The target is nucleoid-associated protein Bind_0255 from Beijerinckia indica subsp. indica.

Target sequence: MKDMMGLLKQAQAMQAKVQDMQAALEQITVEGHAGGGLVKITLTVKGQIRSVSIDPSLLKPEEKEIVEDLVALAYENARHQAEQIMEEKMREVTGGMQLPF

Starting nanobody, numbered sequentially along the chain: EVQLLESGGGEVQPGGSLRLSCAASGFTLSDYDMSWYRQAPGKQREWVSIILRSGILIYAESVKGRFTISRDNAKNTLYLQMSSLRAEDTAVYYCARISPKGKRPLGQEAADYWGQGTLVTVKP

Predicted complex (target, then binder):
Amino acid sequence: MKDMMGLLKQAQAMQAKVQDMQAALEQITVEGHAGGGLVKITLTVKGQIRSVSIDPSLLKPEEKEIVEDLVALAYENARHQAEQIMEEKMREVTGGMQLPF
Amino acid sequence: EVQLLESGGGEVQPGGSLRLSCAASGFTLSDYDMSWYRQAPGKQREWVSIILRSGILIYAESVKGRFTISRDNAKNTLYLQMSSLRAEDTAVYYCARISPKGKRPLGQEAADYWGQGTLVTVKP
Repeated sequence: MKDMMGLLKQAQAMQAKVQDMQAALEQITVEGHAGGGLVKITLTVKGQIRSVSIDPSLLKPEEKEIVEDLVALAYENARHQAEQIMEEKMREVTGGMQLPF
Repeated sequence: EVQLLESGGGEVQPGGSLRLSCAASGFTLSDYDMSWYRQAPGKQREWVSIILRSGILIYAESVKGRFTISRDNAKNTLYLQMSSLRAEDTAVYYCARISPKGKRPLGQEAADYWGQGTLVTVKP
């Protein structure tokens, strides 16, 4: 009886922490850079794009392929940052417990 | 007939500086986007910096503020000035000419000609 109630309270506390984390994650953004800041992409930690910034010096037809490459690099930079934040937040919720998957 | 010949590599202490040169022959250097790449032992070749035909200079994030790419069109020579060198900068550095037909100009498959490379060793 006590052991089952204690397990239920722990599960409910964990669920509340996960809900708080999910709400917080919607407000967290990261900024990925490429080319020394010539291209910047802002993502939410969940991966939604909030903005893309391209330096006007790159906005010429002959620079199309460079711009495309820099956008990809900026996105990868932002994605890696978002993954690090997600990992940190999951550790905070689980108390450092590593999930088995 | 296109040739790229790097020079200027060597051993340096951490925090030191080196200038790499890439002498181009068989083409006019300013007609192409020109890049530096590097390959550390056991790693894939990675892009370091590019100078576009237009003169725009672009750097990998890992070298921004420490490396400066430039060219001397009269000498048909590309340069990489490296400063504040770190152990992780140890690599063979390659000069490359970027094909205007490539889709990924910063990827190593974009280059149509490579130099032989010059070794930079930063002592631990």

All structures and binding effects described here are computed predictions, not experimental measurements.

The first variant, S99N+K103G, alters the binder's CDR3, where S99 has no steady target contact and K103 only grazes target E65. Applied to the starting sequence, the pair is predicted to disfavor binding. No reliable bound pose emerges, which such sparse contacts do not explain.

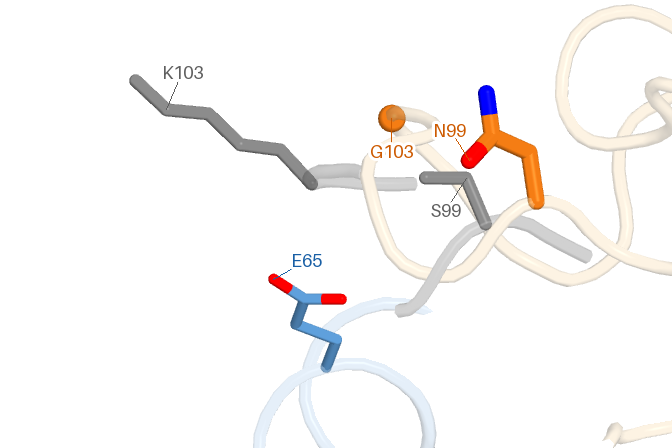
S99N+K103G near target E65, with old side chains in gray, new ones in orange and target residues in blue. Throughout, dashed lines are the polar contacts of just the one model drawn; the text follows the consensus of the predictions, so the two can differ.

L106V shortens a CDR3 leucine that rests against target helix residues I66, D69 and L70 and makes a backbone hydrogen bond to D69. Judged against the parent sequence, it confers diminished predicted binding. The binder cannot be placed with confidence, perhaps because valine lacks the reach to cover this largely nonpolar patch.

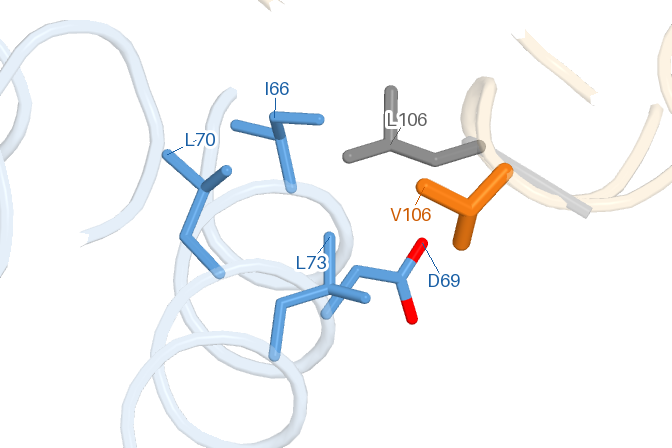
L106V beside target I66, D69, L70 and L73.

R104N replaces a CDR3 arginine that lies against target D69 in a salt bridge. This variant is expected to bind less strongly than the parent sequence. Its pose is uncertain; the short, neutral asparagine may be a poor partner for the carboxylate.

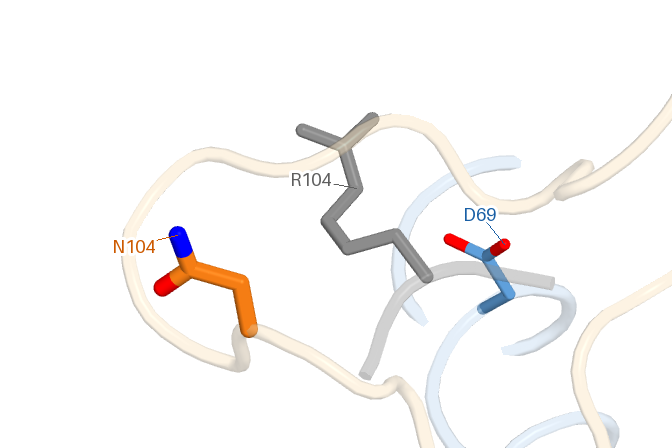
R104N, overlaid on the parent pose, with target D69.

Y59F+P105T changes a CDR2 tyrosine that brushes target G35 and G36, and a CDR3 proline seated on target E65, I66 and D69. The pair disfavors modelled binding and leaves no dependable pose. Losing proline's rigid ring could loosen the loop, though either swap may be responsible.

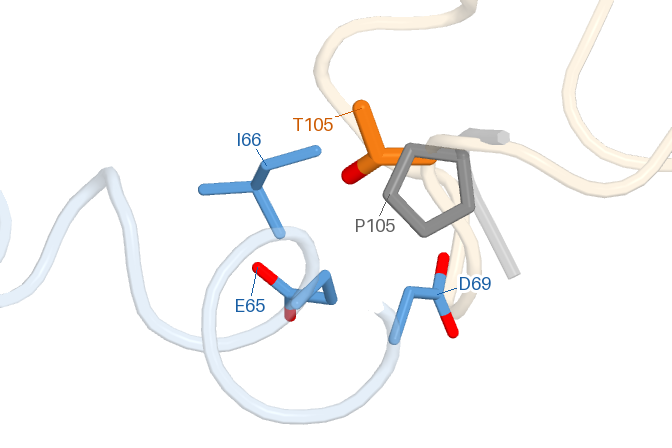
P105T beside target E65, I66 and D69.

R104Y exchanges the arginine paired with target D69 for an aromatic residue. Relative to the parent sequence, predicted binding is diminished. The new contacts are unresolved, but a bulky, uncharged phenol may fit poorly against the aspartate.

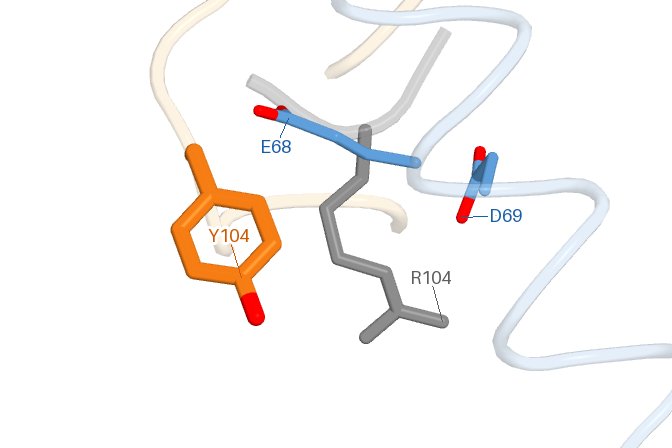
R104Y, overlaid on the parent pose, with target E68 and D69.

I56Q+L57Y falls in CDR2, where binder I56 leans on target S57 and L58, and binder L57 skims target L38. The variant is computed to bind less strongly than the parent sequence, with no clear placement. A polar amide beside a target leucine, or the added bulk of tyrosine, could be the cause.

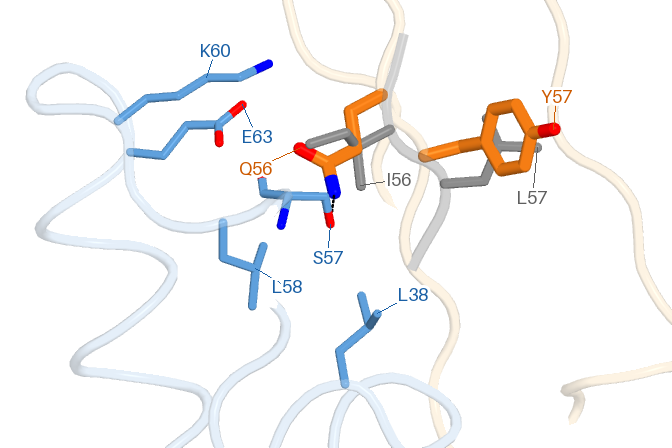
I56Q+L57Y near target L38, S57 and L58.

K103A+L106G trims both the lysine near target E65 and the leucine covering target I66, D69 and L70. Applied to the parent sequence, it is predicted to disfavor binding. No firm pose results. Lost leucine packing is a plausible reason, in line with L106V, although the swaps are not separated here.

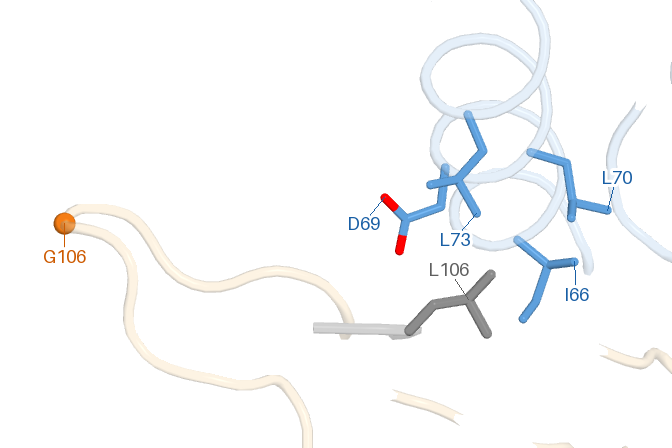
L106G, overlaid on the parent pose, with target I66, D69 and L70.

L57P+G107A alters two binder residues in only glancing contact with target L38 and D69, respectively. It confers essentially no change in predicted binding, and the parent sequence is retained. Binder P57 has no steady contact and A107 still just reaches target D69, suggesting that both positions are peripheral.

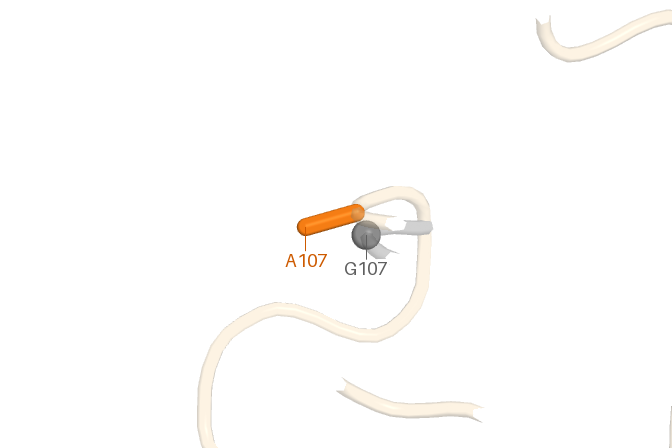
G107A, with no target residue near enough to draw.

I58M replaces a CDR2 isoleucine nestled among target G35, L38, I66 and L70. In the model, this variant seems to bind less strongly than the parent sequence. Its placement is uncertain. Since methionine is also nonpolar, the site may prefer isoleucine's compact, branched shape to a flexible chain.

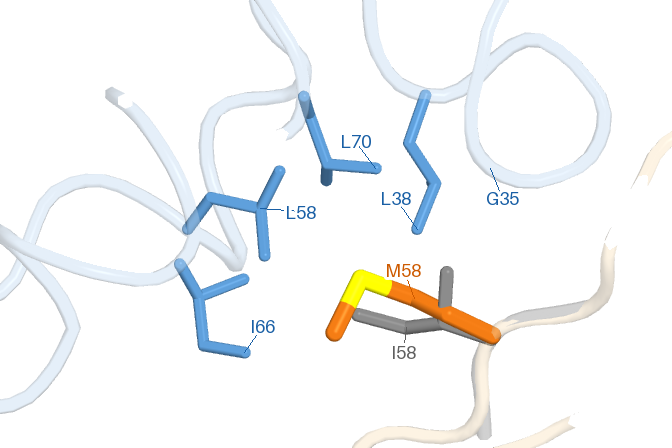
I58M, overlaid on the parent pose, with target G35, L38, I66 and L70.

L106E puts an acid in place of the leucine on target I66, D69 and L70. The swap disfavors computed binding. No trustworthy pose is found; a carboxylate would probably be costly to bury and be repelled by target D69.

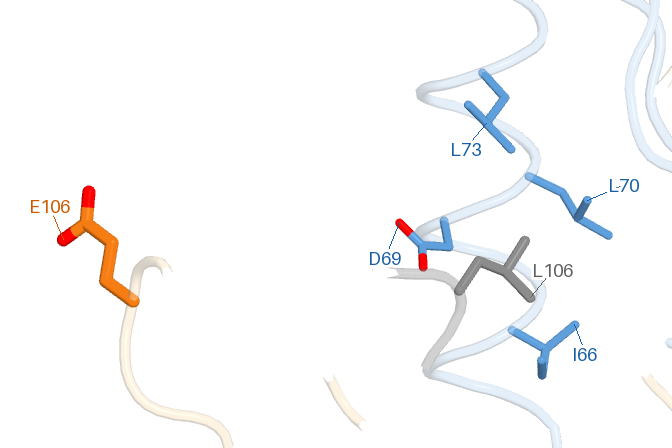
L106E, overlaid on the parent pose, with target I66, D69 and L70.

L106K brings a positive charge to the same leucine's place on the target helix. Judged against the parent sequence, it confers weaker predicted binding. Its contacts cannot be assigned, but any attraction to target D69 apparently fails to repay the loss of nonpolar packing.

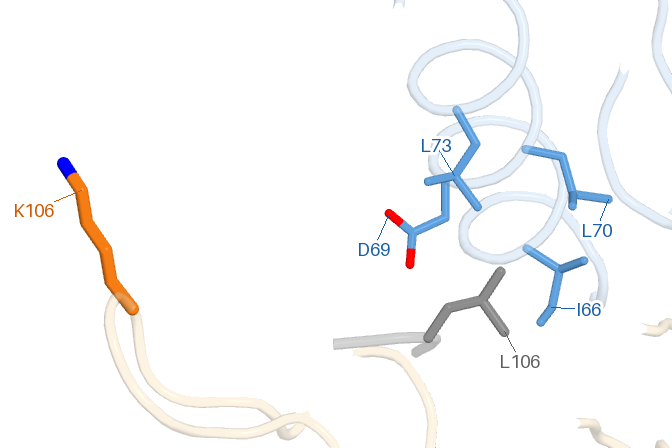
L106K, overlaid on the parent pose, with target I66, D69 and L70.

S54Y+I58L changes a CDR2 serine hydrogen-bonded to target E63, along with the isoleucine among target G35, L38, I66 and L70. The variant is expected to bind less strongly than the parent sequence. With no settled pose, crowding by tyrosine and leucine's different branching both remain possible explanations.

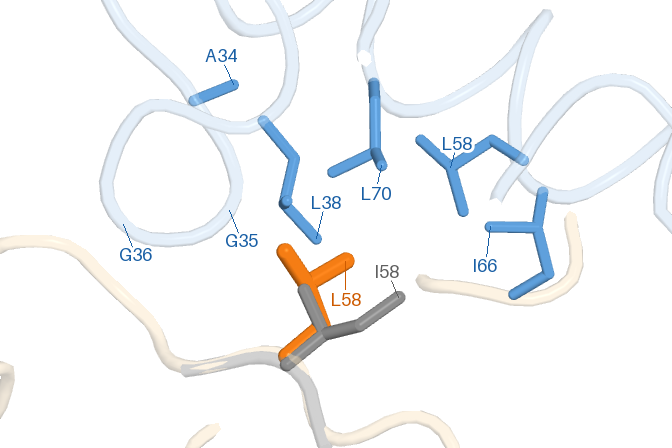
I58L, overlaid on the parent pose, with target G35, L38, I66 and L70.

R53H+L106R swaps a CDR2 arginine without steady target contact and the leucine on target I66, D69 and L70. Together they are predicted to disfavor binding, and the complex is poorly defined. This fits a dislike of charge at binder position 106, though R53H may contribute.

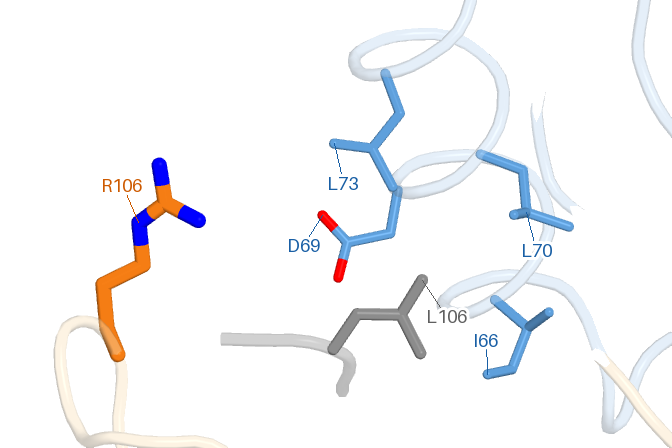
L106R, overlaid on the parent pose, with target I66, D69 and L70.

D33K+G102A changes a CDR1 aspartate with no steady target contact and a CDR3 glycine that grazes target E65. The pair confers improved predicted binding, and this variant becomes the parent sequence. Binder K33 forms a salt bridge with target E63 and lies against I66, while binder A102 remains marginal. Target E63 also gains packing from binder L52 and loses its hydrogen bond to binder S54. Charge reversal beside an acidic surface is a likely reason, although it is not tested alone.

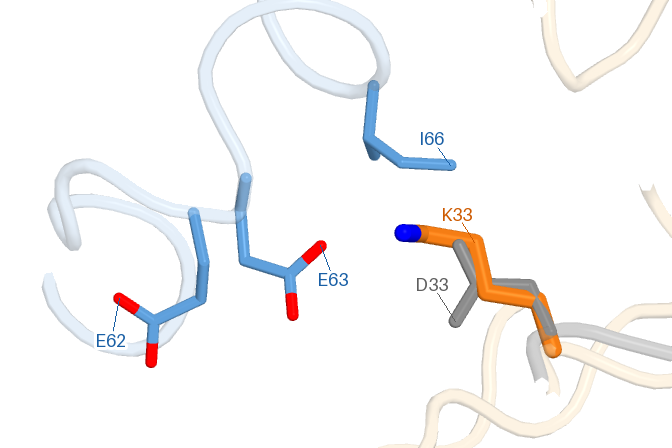
D33K beside target E62, E63 and I66.

R104H replaces the arginine salt-bridged to target D69. The variant is modelled to bind more strongly than the parent sequence and is carried forward. Binder H104 hydrogen-bonds to that aspartate and rests against it, so a salt bridge appears dispensable. Imidazole may position a donor better than asparagine or tyrosine, though those were tried before D33K+G102A was present.

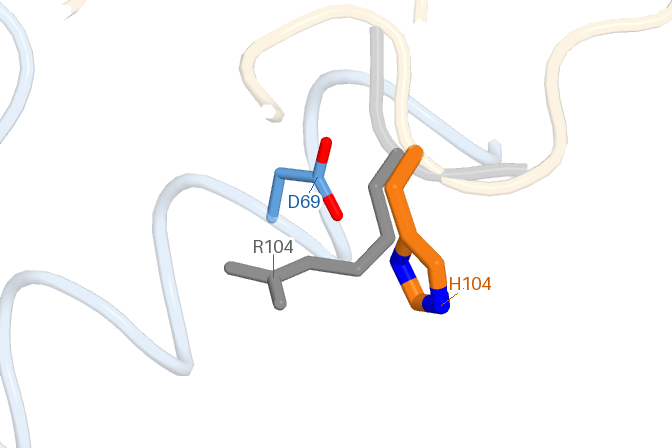
R104H beside target D69.

L52K+S54Y alters CDR2, where L52 sits against target E63 and I66, and S54 now only brushes target K60 and E63. Applied to the parent sequence, the pair strongly disfavors predicted binding. No reliable pose remains. The lysine may sacrifice nonpolar contact and repel binder K33, or tyrosine, present in an earlier unfavorable pair too, may be too large.

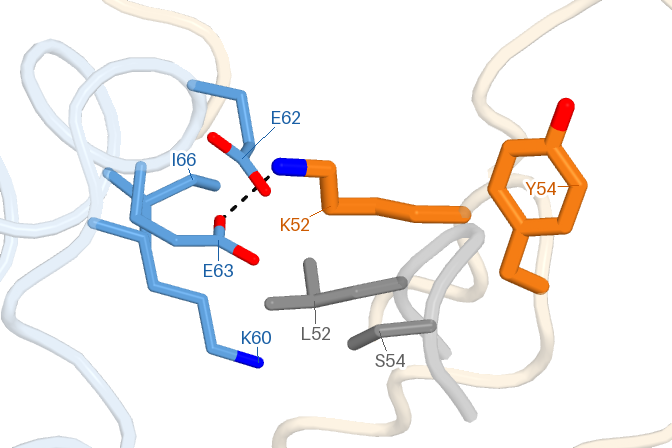
L52K+S54Y near target K60, E62, E63 and I66.

I56M+L57P changes binder I56, now resting on target S57, and binder L57, which skims target L38. Judged against the parent sequence, it confers improved computed binding, and both swaps are kept. Binder M56 spans target L38, S57 and L58, while the proline makes no steady contact. Methionine's longer reach plausibly helps, since L57P was part of a neutral pair earlier, but proline could also shape the loop.

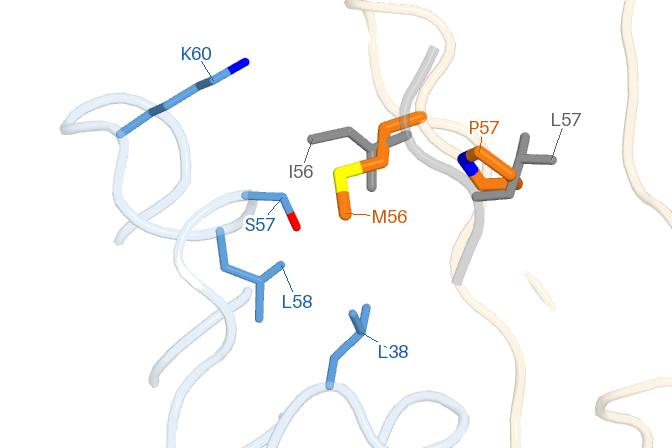
I56M+L57P near target L38, S57, L58 and K60.

K33D+H104R restores two starting residues, replacing the lysine that engages target E63 and I66 and the histidine hydrogen-bonded to target D69. The variant is predicted to bind far less strongly than the parent sequence and is set aside. Binder R104 regains its salt bridge and packing with target D69, but binder D33 has no steady contact. The loss probably reflects undoing two earlier gains at once, in unknown proportions.

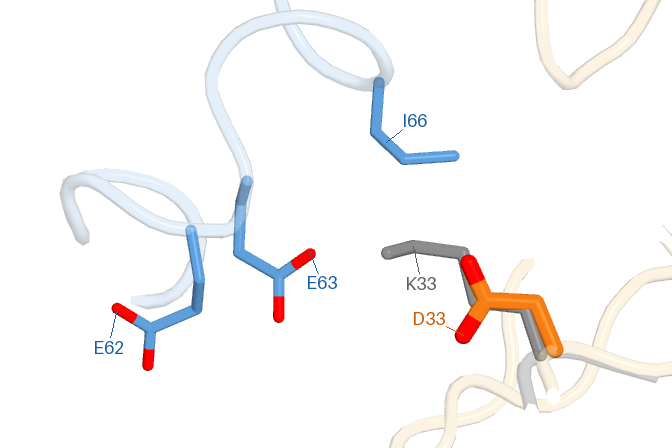
K33D beside target E62, E63 and I66.

The best design overall is D33K+I56M+L57P+G102A+R104H. Its predicted binding is far better than that of the start, and its interface is modelled with moderate confidence.

Final sequence: EVQLLESGGGEVQPGGSLRLSCAASGFTLSDYKMSWYRQAPGKQREWVSIILRSGMPIYAESVKGRFTISRDNAKNTLYLQMSSLRAEDTAVYYCARISPKAKHPLGQEAADYWGQGTLVTVKP

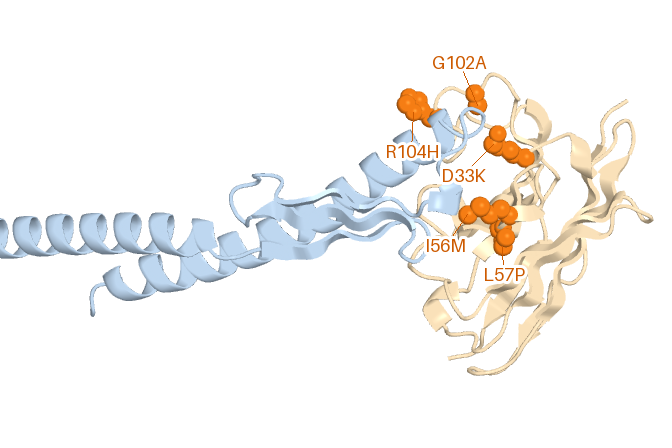
The whole final complex, with the target in pale blue, the binder in pale orange and side chains that differ from the start as orange spheres.

The predictions favor a binder that covers target L38, I66 and L70 with closely fitting nonpolar side chains: leucine at binder positions 52 and 106 and isoleucine at 58. Binder P105 adds packing along the target helix, and M56, introduced with P57, extends the covered surface to target S57 and L58.

Around this core, they favor polar partners for the target's acids: lysine at binder position 33 for target E63, and a hydrogen-bonding histidine at 104 for target D69. Binder Y59 and framework E61 hydrogen-bond to the backbone of the target's G35–G37 loop, with binder K64 alongside, although none of these three is varied alone.

The predictions argue against shortening or charging binder position 106, reshaping I58, and placing asparagine or tyrosine at 104. On the less direct evidence of paired swaps, they also discourage aspartate at 33, lysine at 52, tyrosine at 54, glutamine at 56 and threonine at 105.